# A helical minibinder against a Streptomyces AMP-binding enzyme domain

An arginine stands near the start of a short helix in the target, just beyond a loop containing a tyrosine and two prolines. Its side chain can pair with acids, donate hydrogen bonds or lie against an aromatic ring. The target is an AMP-binding enzyme C-terminal domain-containing protein from Streptomyces, and the binder is a 78-residue minibinder.

Target sequence: MLAVDLVRRGAARFAGRTAVHVVYPREVEDALVSHPAVGQCAVVGAPDATWAEAVTAFVTLRPGAAASEAALRDHVRARLAGCKVPKKVHFVETIPYSPVGEILRRALRDPLWEGK

Starting binder: RFREVARYMVAWFASEPDDYKLARFLREMARRSSSFDEFIRNIRREFDRHAGGIPRASRELFIRYIKKKYRRIARALQ

The predicted pose of the binder on its target:
């Protein structure tokens, strides 16, 4: 939202928009972490061919626990509006944290936007 | 020209409201440092101060991202 500037030559607009307005990462993260299999999670926006940006989650599982992407998406759907359900859930071994104890979402998000 | 690159990097983080605390933290680490190596050492010391401990893998992901961002900005500024 903020820095969607603009930049193009001629500029148009680009930033679509929809999902960005309706999803705050913490709301979705709180819903995910309430699932008993989830250890840590982080929610970011990722490139999406249709909407420019889609809700994407990164999740670690608690030791010995298991959950499918579908189960976690259903868990969120039962608690939040459908547009807030992650389109994709990535299972990872670790989530990056800053020294102030906050998730560094940019470290997860930036590679998705660079084409990797 | 550590300070110039660090100033741009702090501004990059400050452009996101969710990163205000992190941006303030990085600004303070840069203020205490005269080189990028010292900046990274100061950041590592701050990880060591957390009583609960942030897992090593999480710290290294953070450090790797900071190094990558710094180098990218340094290259752009020449």

In the starting model, that arginine, R106, met binder residues W12, S15, E16, D19 and Y65. Binder helices 2, 3 and 4 lay against the target loop from T94 to L104.

All structures and outcomes described here were inferred by computation, and none was measured. Each round made one or two swaps in the running best, and these were carried forward only if the variant ranked higher.

## Round 1: L22P

Binder L22, in helix 2, only grazed target S98 and L104. With proline there, the design ranked worse. No reliable bound arrangement emerged. Proline lacks the backbone NH that a helix needs, so it probably disturbed helix 2.

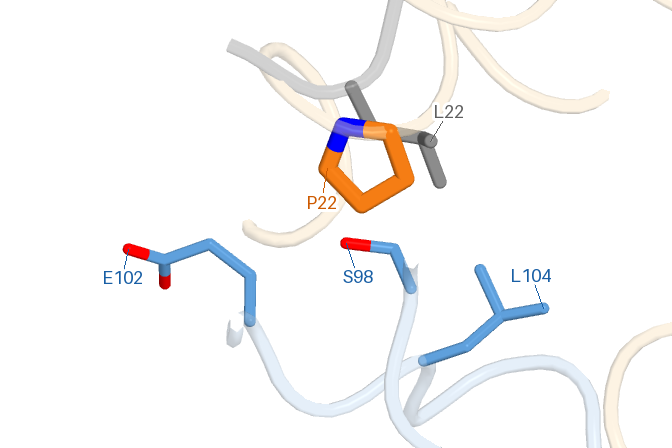
L22P near target S98, E102 and L104, with the old side chain in gray, the new one in orange and target residues in blue. Each close-up shows one of several predicted models, with close polar atoms joined by dashes; the text follows the consensus of the predictions, so the two can differ.

## Round 2: A57S/Y65M

In binder helix 4, A57 rested on target T94, while Y65 lay against target L104, R106, A107 and D110 and hydrogen-bonded to D110. The pair of swaps ranked lower, and the binder could not be placed with confidence. Loss of the broad tyrosine ring is a plausible cause, though neither swap was tried alone.

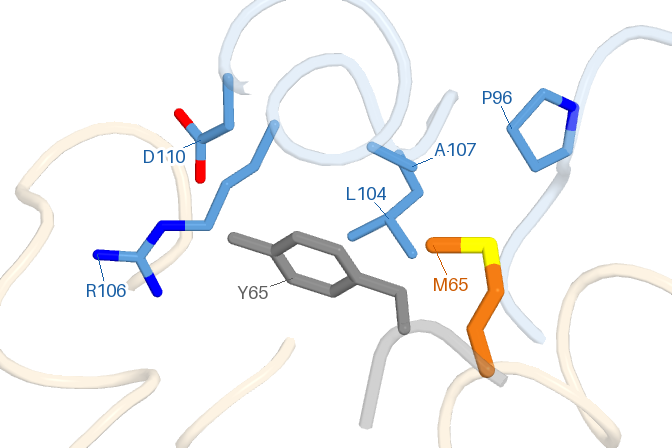
Y65M beside target L104, R106, A107 and D110.

## Round 3: L61Y

Binder L61, in helix 4, touched target T94 and P96. Tyrosine ranked better and entered the running best. It kept the same partners, and its flat face may fit the proline ring more closely. Nearby, binder A57 left target T94, and binder Y65 lost its contact with target R106 and its hydrogen bond to D110.

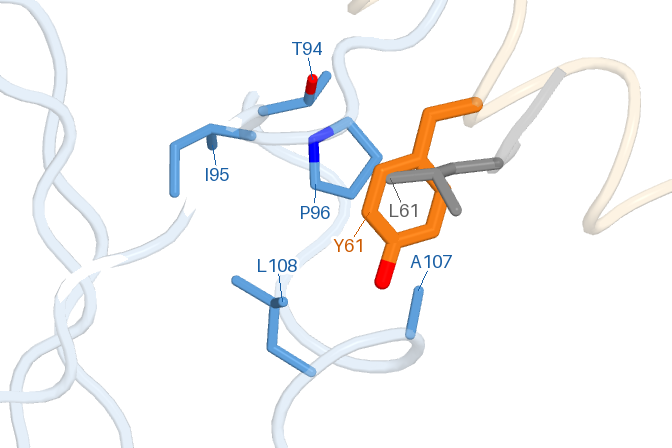
L61Y with target T94, P96 and L108.

## Round 4: W12A/F62T

Binder W12, in helix 1, lay against target R106 and hydrogen-bonded to it through the backbone. F62, in binder helix 4, covered target Y97, S98, P99 and L104. The ranking hardly moved, so neither swap was kept.

A12 preserved the backbone bond, and neighbouring F13 now met target R106. T62 touched target L104 and hydrogen-bonded to the backbone of Y97. These contacts may have offset the loss of the large rings.

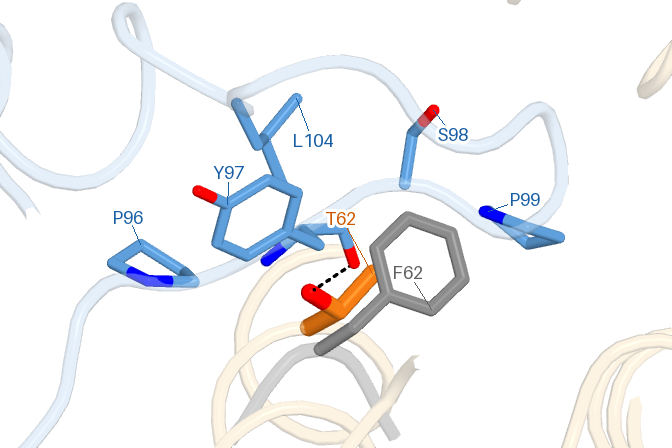
F62T beside target Y97, S98, P99 and L104.

## Round 5: K21R

In binder helix 2, K21 lay against target E102 and formed a salt bridge with it. Arginine ranked about the same. It reproduced both interactions, suggesting that either positive side chain served in this setting.

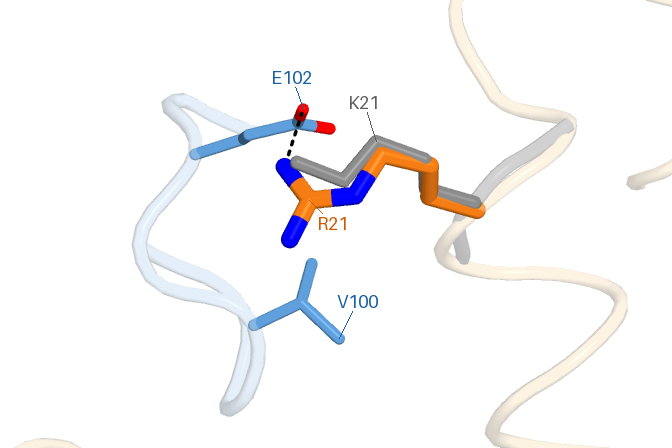
K21R with target V100 and E102.

## Round 6: D18E

Binder D18, in the loop after helix 1, made only faint contact with target E102. The glutamate variant ranked higher and became the running best. E18 formed a salt bridge with target R109, probably helped by the reach of its extra methylene. Binder K21 lost its bridge to target E102 but met V100, and binder L22 settled against target S98.

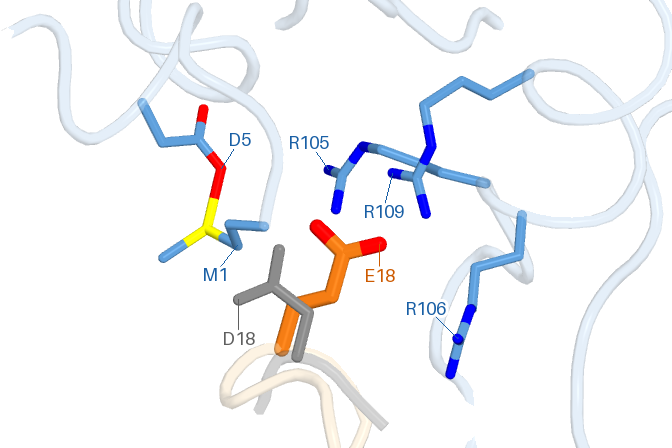
D18E near target R105, R106 and R109.

## Round 7: E18H/I54M

Binder E18 paired with target R109, and I54, in the binder loop before helix 4, rested on target Y97. Swapping both ranked far worse. M54 still touched Y97, but H18 gave up the salt bridge and lay against target H21. The missing negative charge is the likelier explanation, although methionine may have contributed.

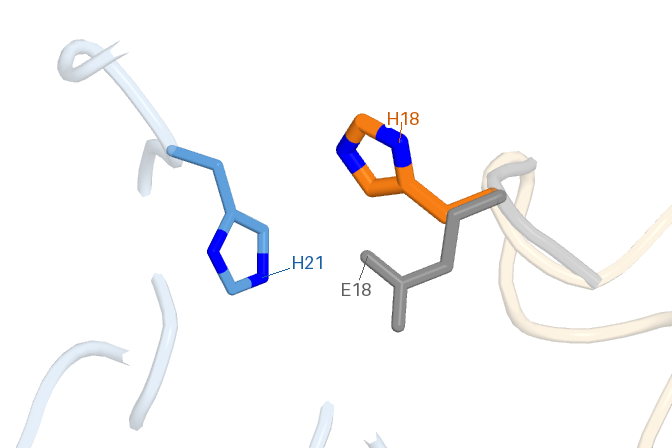
E18H beside target H21, with the old binder laid onto the new pose.

## Round 8: Y61V/F62L

Binder Y61 covered target T94 and P96, while its neighbour F62 covered target Y97, S98, P99 and L104. This variant ranked far lower and gave no dependable model of the complex. The smaller side chains probably reduced packing along the loop, and leucine could not compensate with a hydrogen bond as threonine may have done in round 4.

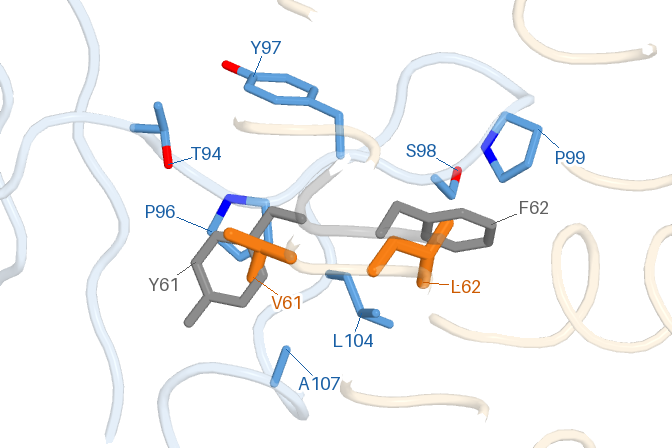
Y61V/F62L along target T94, P96, Y97, P99 and L104.

## Round 9: W12D/K21R

Binder W12 held target R106 through packing and a backbone hydrogen bond, and binder K21 touched target V100 and E102. Together the swaps ranked better, and both were carried forward.

D12 kept the backbone bond and added a salt bridge to R106, against which binder F13 and Y65 now lay. R21 bridged to target E102 and hydrogen-bonded to the backbone of V100. These gains apparently outweighed the approach of positive binder K69 to R106. The neutral result for K21R in round 5 hints at a role for D12, but the running best had since changed.

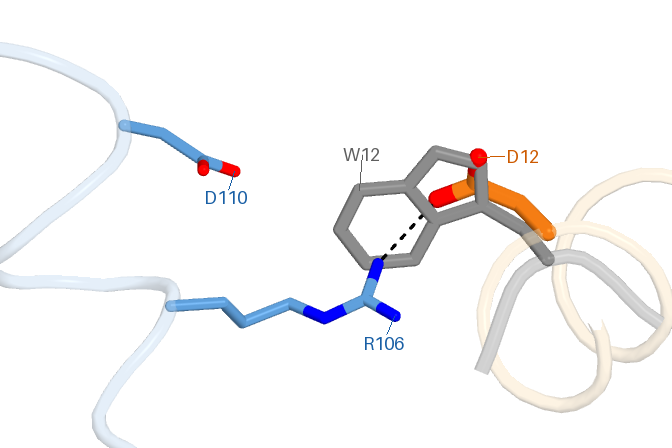
W12D with target R106 and D110.

## Round 10: F47Y

Binder F47, in helix 3, spanned target Y97, S98 and P99. Tyrosine left the ranking essentially unchanged. It kept that packing and added a hydrogen bond to the backbone of Y97, while binder A57 lost touch with target T94. The new bond may only have repaid the cost of taking the hydroxyl out of water.

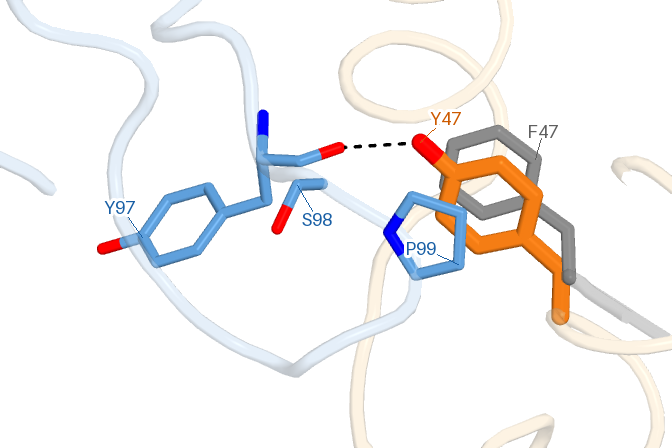
F47Y against target Y97, S98 and P99.

## Round 11: F13S/H50V

F13, in binder helix 1, lay against target R106. H50, in binder helix 3, touched target P99 and hydrogen-bonded to its backbone. The double swap ranked far worse.

S13 found no lasting partner, V50 scarcely reached P99, and binder R21 lost its hydrogen bond to target V100. Both the arginine and the loop thus lost contacts, and either loss could underlie the drop.

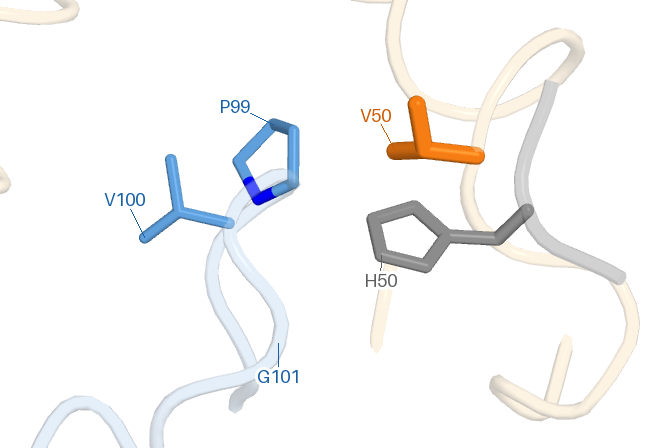
H50V near target P99, V100 and G101.

## Round 12: F62T

Binder F62 still covered target Y97, S98, P99 and L104. On its own, threonine ranked about level with the running best and was not retained. It again touched L104 and bonded to the backbone of Y97, as binder S58 now did too. Binder E18 switched from target R109 to R105. Hydrogen bonding seems to have roughly balanced the lost packing.

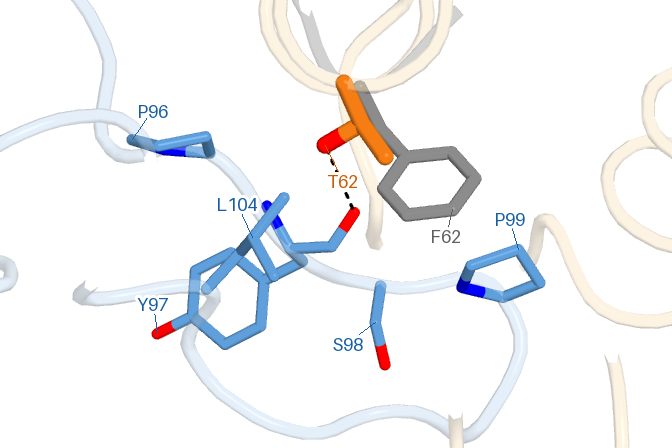
F62T with target P96, Y97, S98, P99 and L104.

## Round 13: F13Y/R21Y

Binder F13 rested on target R106, while binder R21 engaged target V100 and E102. With tyrosine at both positions, the design ranked far lower. Y13 stayed on R106, but Y21 merely brushed E102, without the salt bridge or the bond to the V100 backbone. The contacts point to position 21 as the likelier cause.

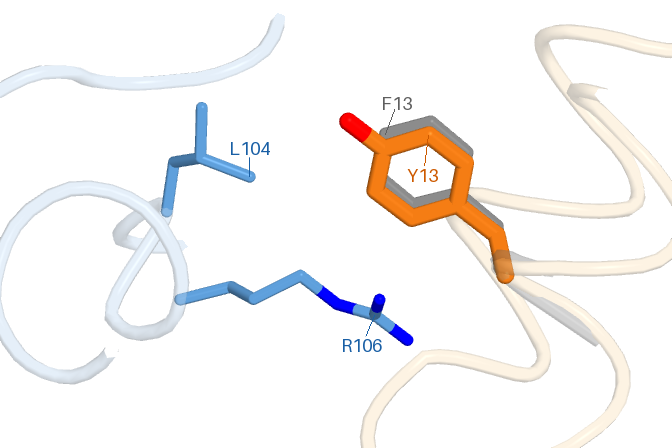
F13Y beside target L104 and R106.

## Round 14: R21L/F47Q

Binder R21 made polar contacts with target V100 and E102, and binder F47 spanned target Y97 to P99. This combination ranked far worse. L21 hardly reached the arginine's former partners, and Q47 kept only P99. Binder A57, Y61 and F62 also lost contacts, suggesting a wider loosening that cannot be assigned to either swap.

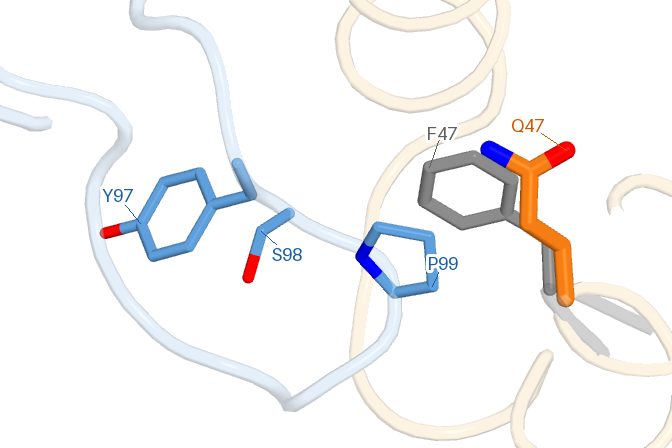
F47Q near target Y97, S98 and P99.

## Round 15: Y65Q

Binder Y65 lay across target L104, R106 and A107. Glutamine ranked lower. It retained L104 and A107 but lost R106, which suggests that the ring was useful as a surface for the arginine. Round 2, which also removed this ring, is consistent with that reading.

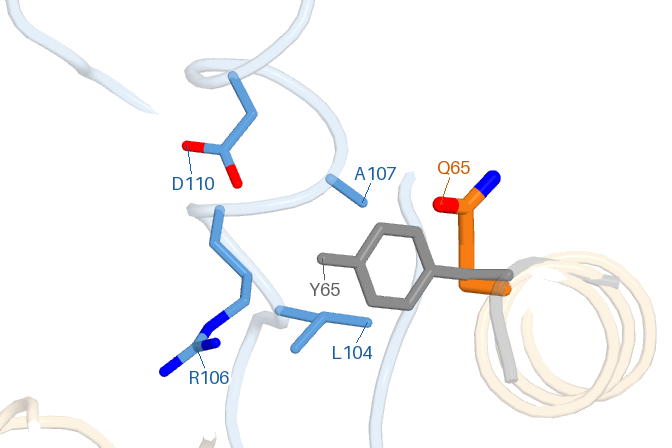
Y65Q with target L104, R106, A107 and D110.

## Round 16: E46Q

Binder E46, in helix 3, sat at the fringe of target P99. The swap made no appreciable difference to the ranking. Q46 was just as peripheral, so the charge here seemed to matter little.

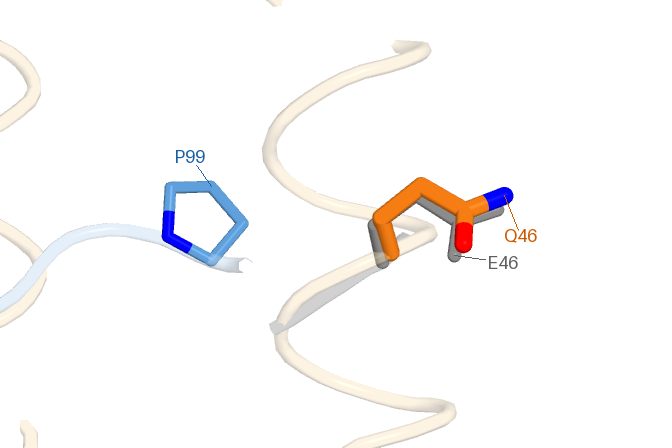
E46Q near target P99.

## Round 17: E46Y/F62T

Binder E46 skimmed target P99, which binder F62 covered along with target Y97, S98 and L104. The pair ranked higher and became the running best.

Y46 lay against P99, while T62 touched Y97 and L104 and bonded to the backbone of Y97. Binder S58 gained hydrogen bonds to target T94 and Y97, and binder E18 moved from target R109 to R105. Since F62T alone had been neutral in the same design, the gain probably came from the new ring on P99, by itself or in concert with T62.

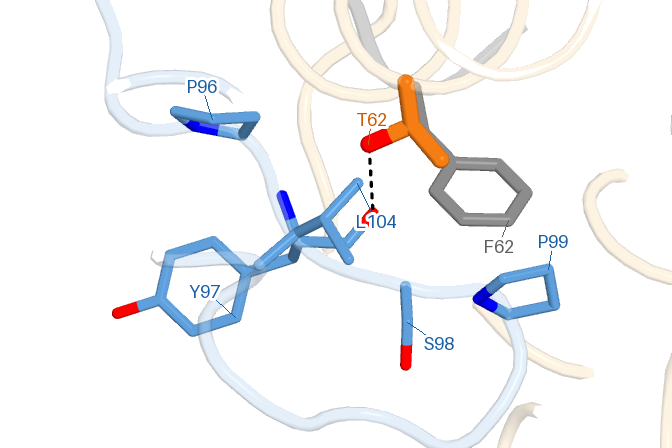
F62T alongside target Y97, S98, P99 and L104.

## Round 18: E16D

E16, in the binder loop after helix 1, formed salt bridges with target R106 and R109. Aspartate ranked much the same and was not kept. It paired with target R8 and R109, apparently exchanging one arginine for another at little cost.

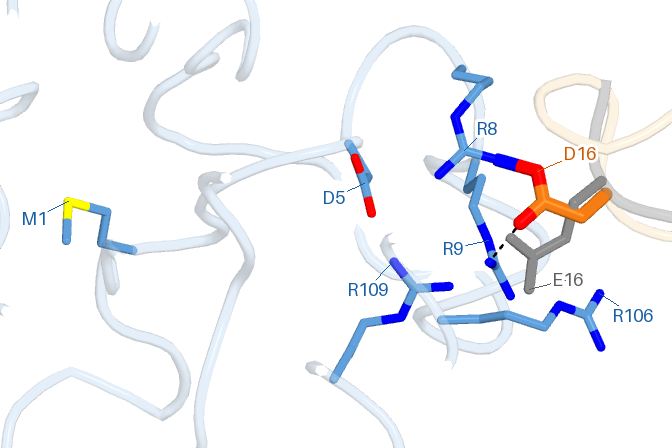
E16D among target R8, R9, R106 and R109.

## Round 19: E16W/I54Y

Binder E16 bridged target R106 and R109, and binder I54 touched target Y97. The variant ranked worse. W16 only skirted the arginines, and binder D12 lost its backbone bond to R106. Y54 kept Y97 and bonded to the backbone of target G101, and binder Y65 gained a hydrogen bond to R106, but these additions probably could not make up for the lost salt bridges.

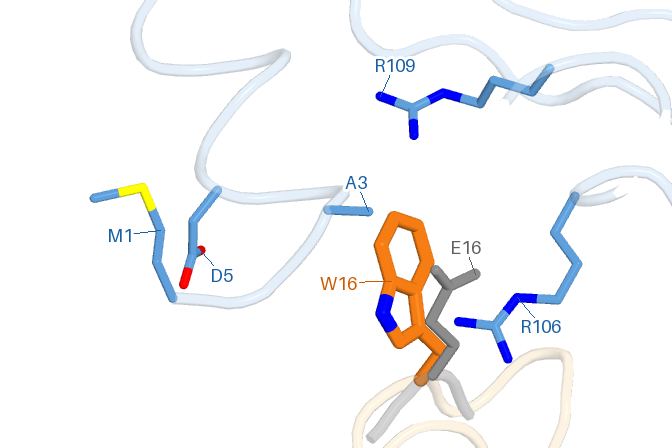
E16W near target R106 and R109.

## The resulting design

The best design overall came from round 17 and carried W12D/D18E/K21R/E46Y/L61Y/F62T. It ranked far better than the start, and its interface was predicted with confidence.

Final binder: RFREVARYMVADFASEPEDYRLARFLREMARRSSSFDEFIRNIRRYFDRHAGGIPRASREYTIRYIKKKYRRIARALQ

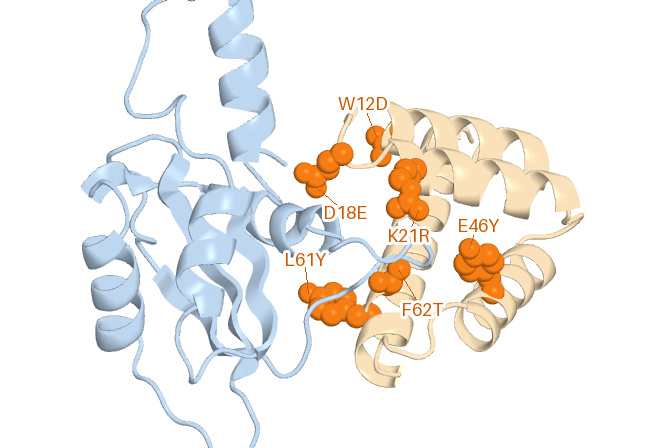
The whole final complex, with the target in pale blue, the binder in pale orange and side chains that differ from the start as orange spheres.

## What this target wants from a binder

At the target's R105, R106 and R109, the predictions favor acids at binder positions 12, 16 and 18, alongside the untested D19. Glutamate is preferred at 18, whereas either acid serves at 16. Aromatic rings at binder positions 13 and 65 complete the surroundings of R106.

Along the target loop, they favor rings against the prolines: tyrosine at binder position 61 for P96, and tyrosine at 46 with phenylalanine or tyrosine at 47 for P99. A long positive side chain at binder position 21 suits target V100 and E102. Binder S58 hydrogen-bonds to the loop's backbone, and position 62 can either do likewise with threonine or pack with phenylalanine.

The predictions disfavor proline at binder position 22 and glutamine at 65. With less certainty, because the swaps came in pairs, they also argue against removing the charge at 16, 18 or 21, putting glutamine at 47, shrinking 13 and 50 together, or replacing the rings at 61 and 62 with smaller aliphatic side chains.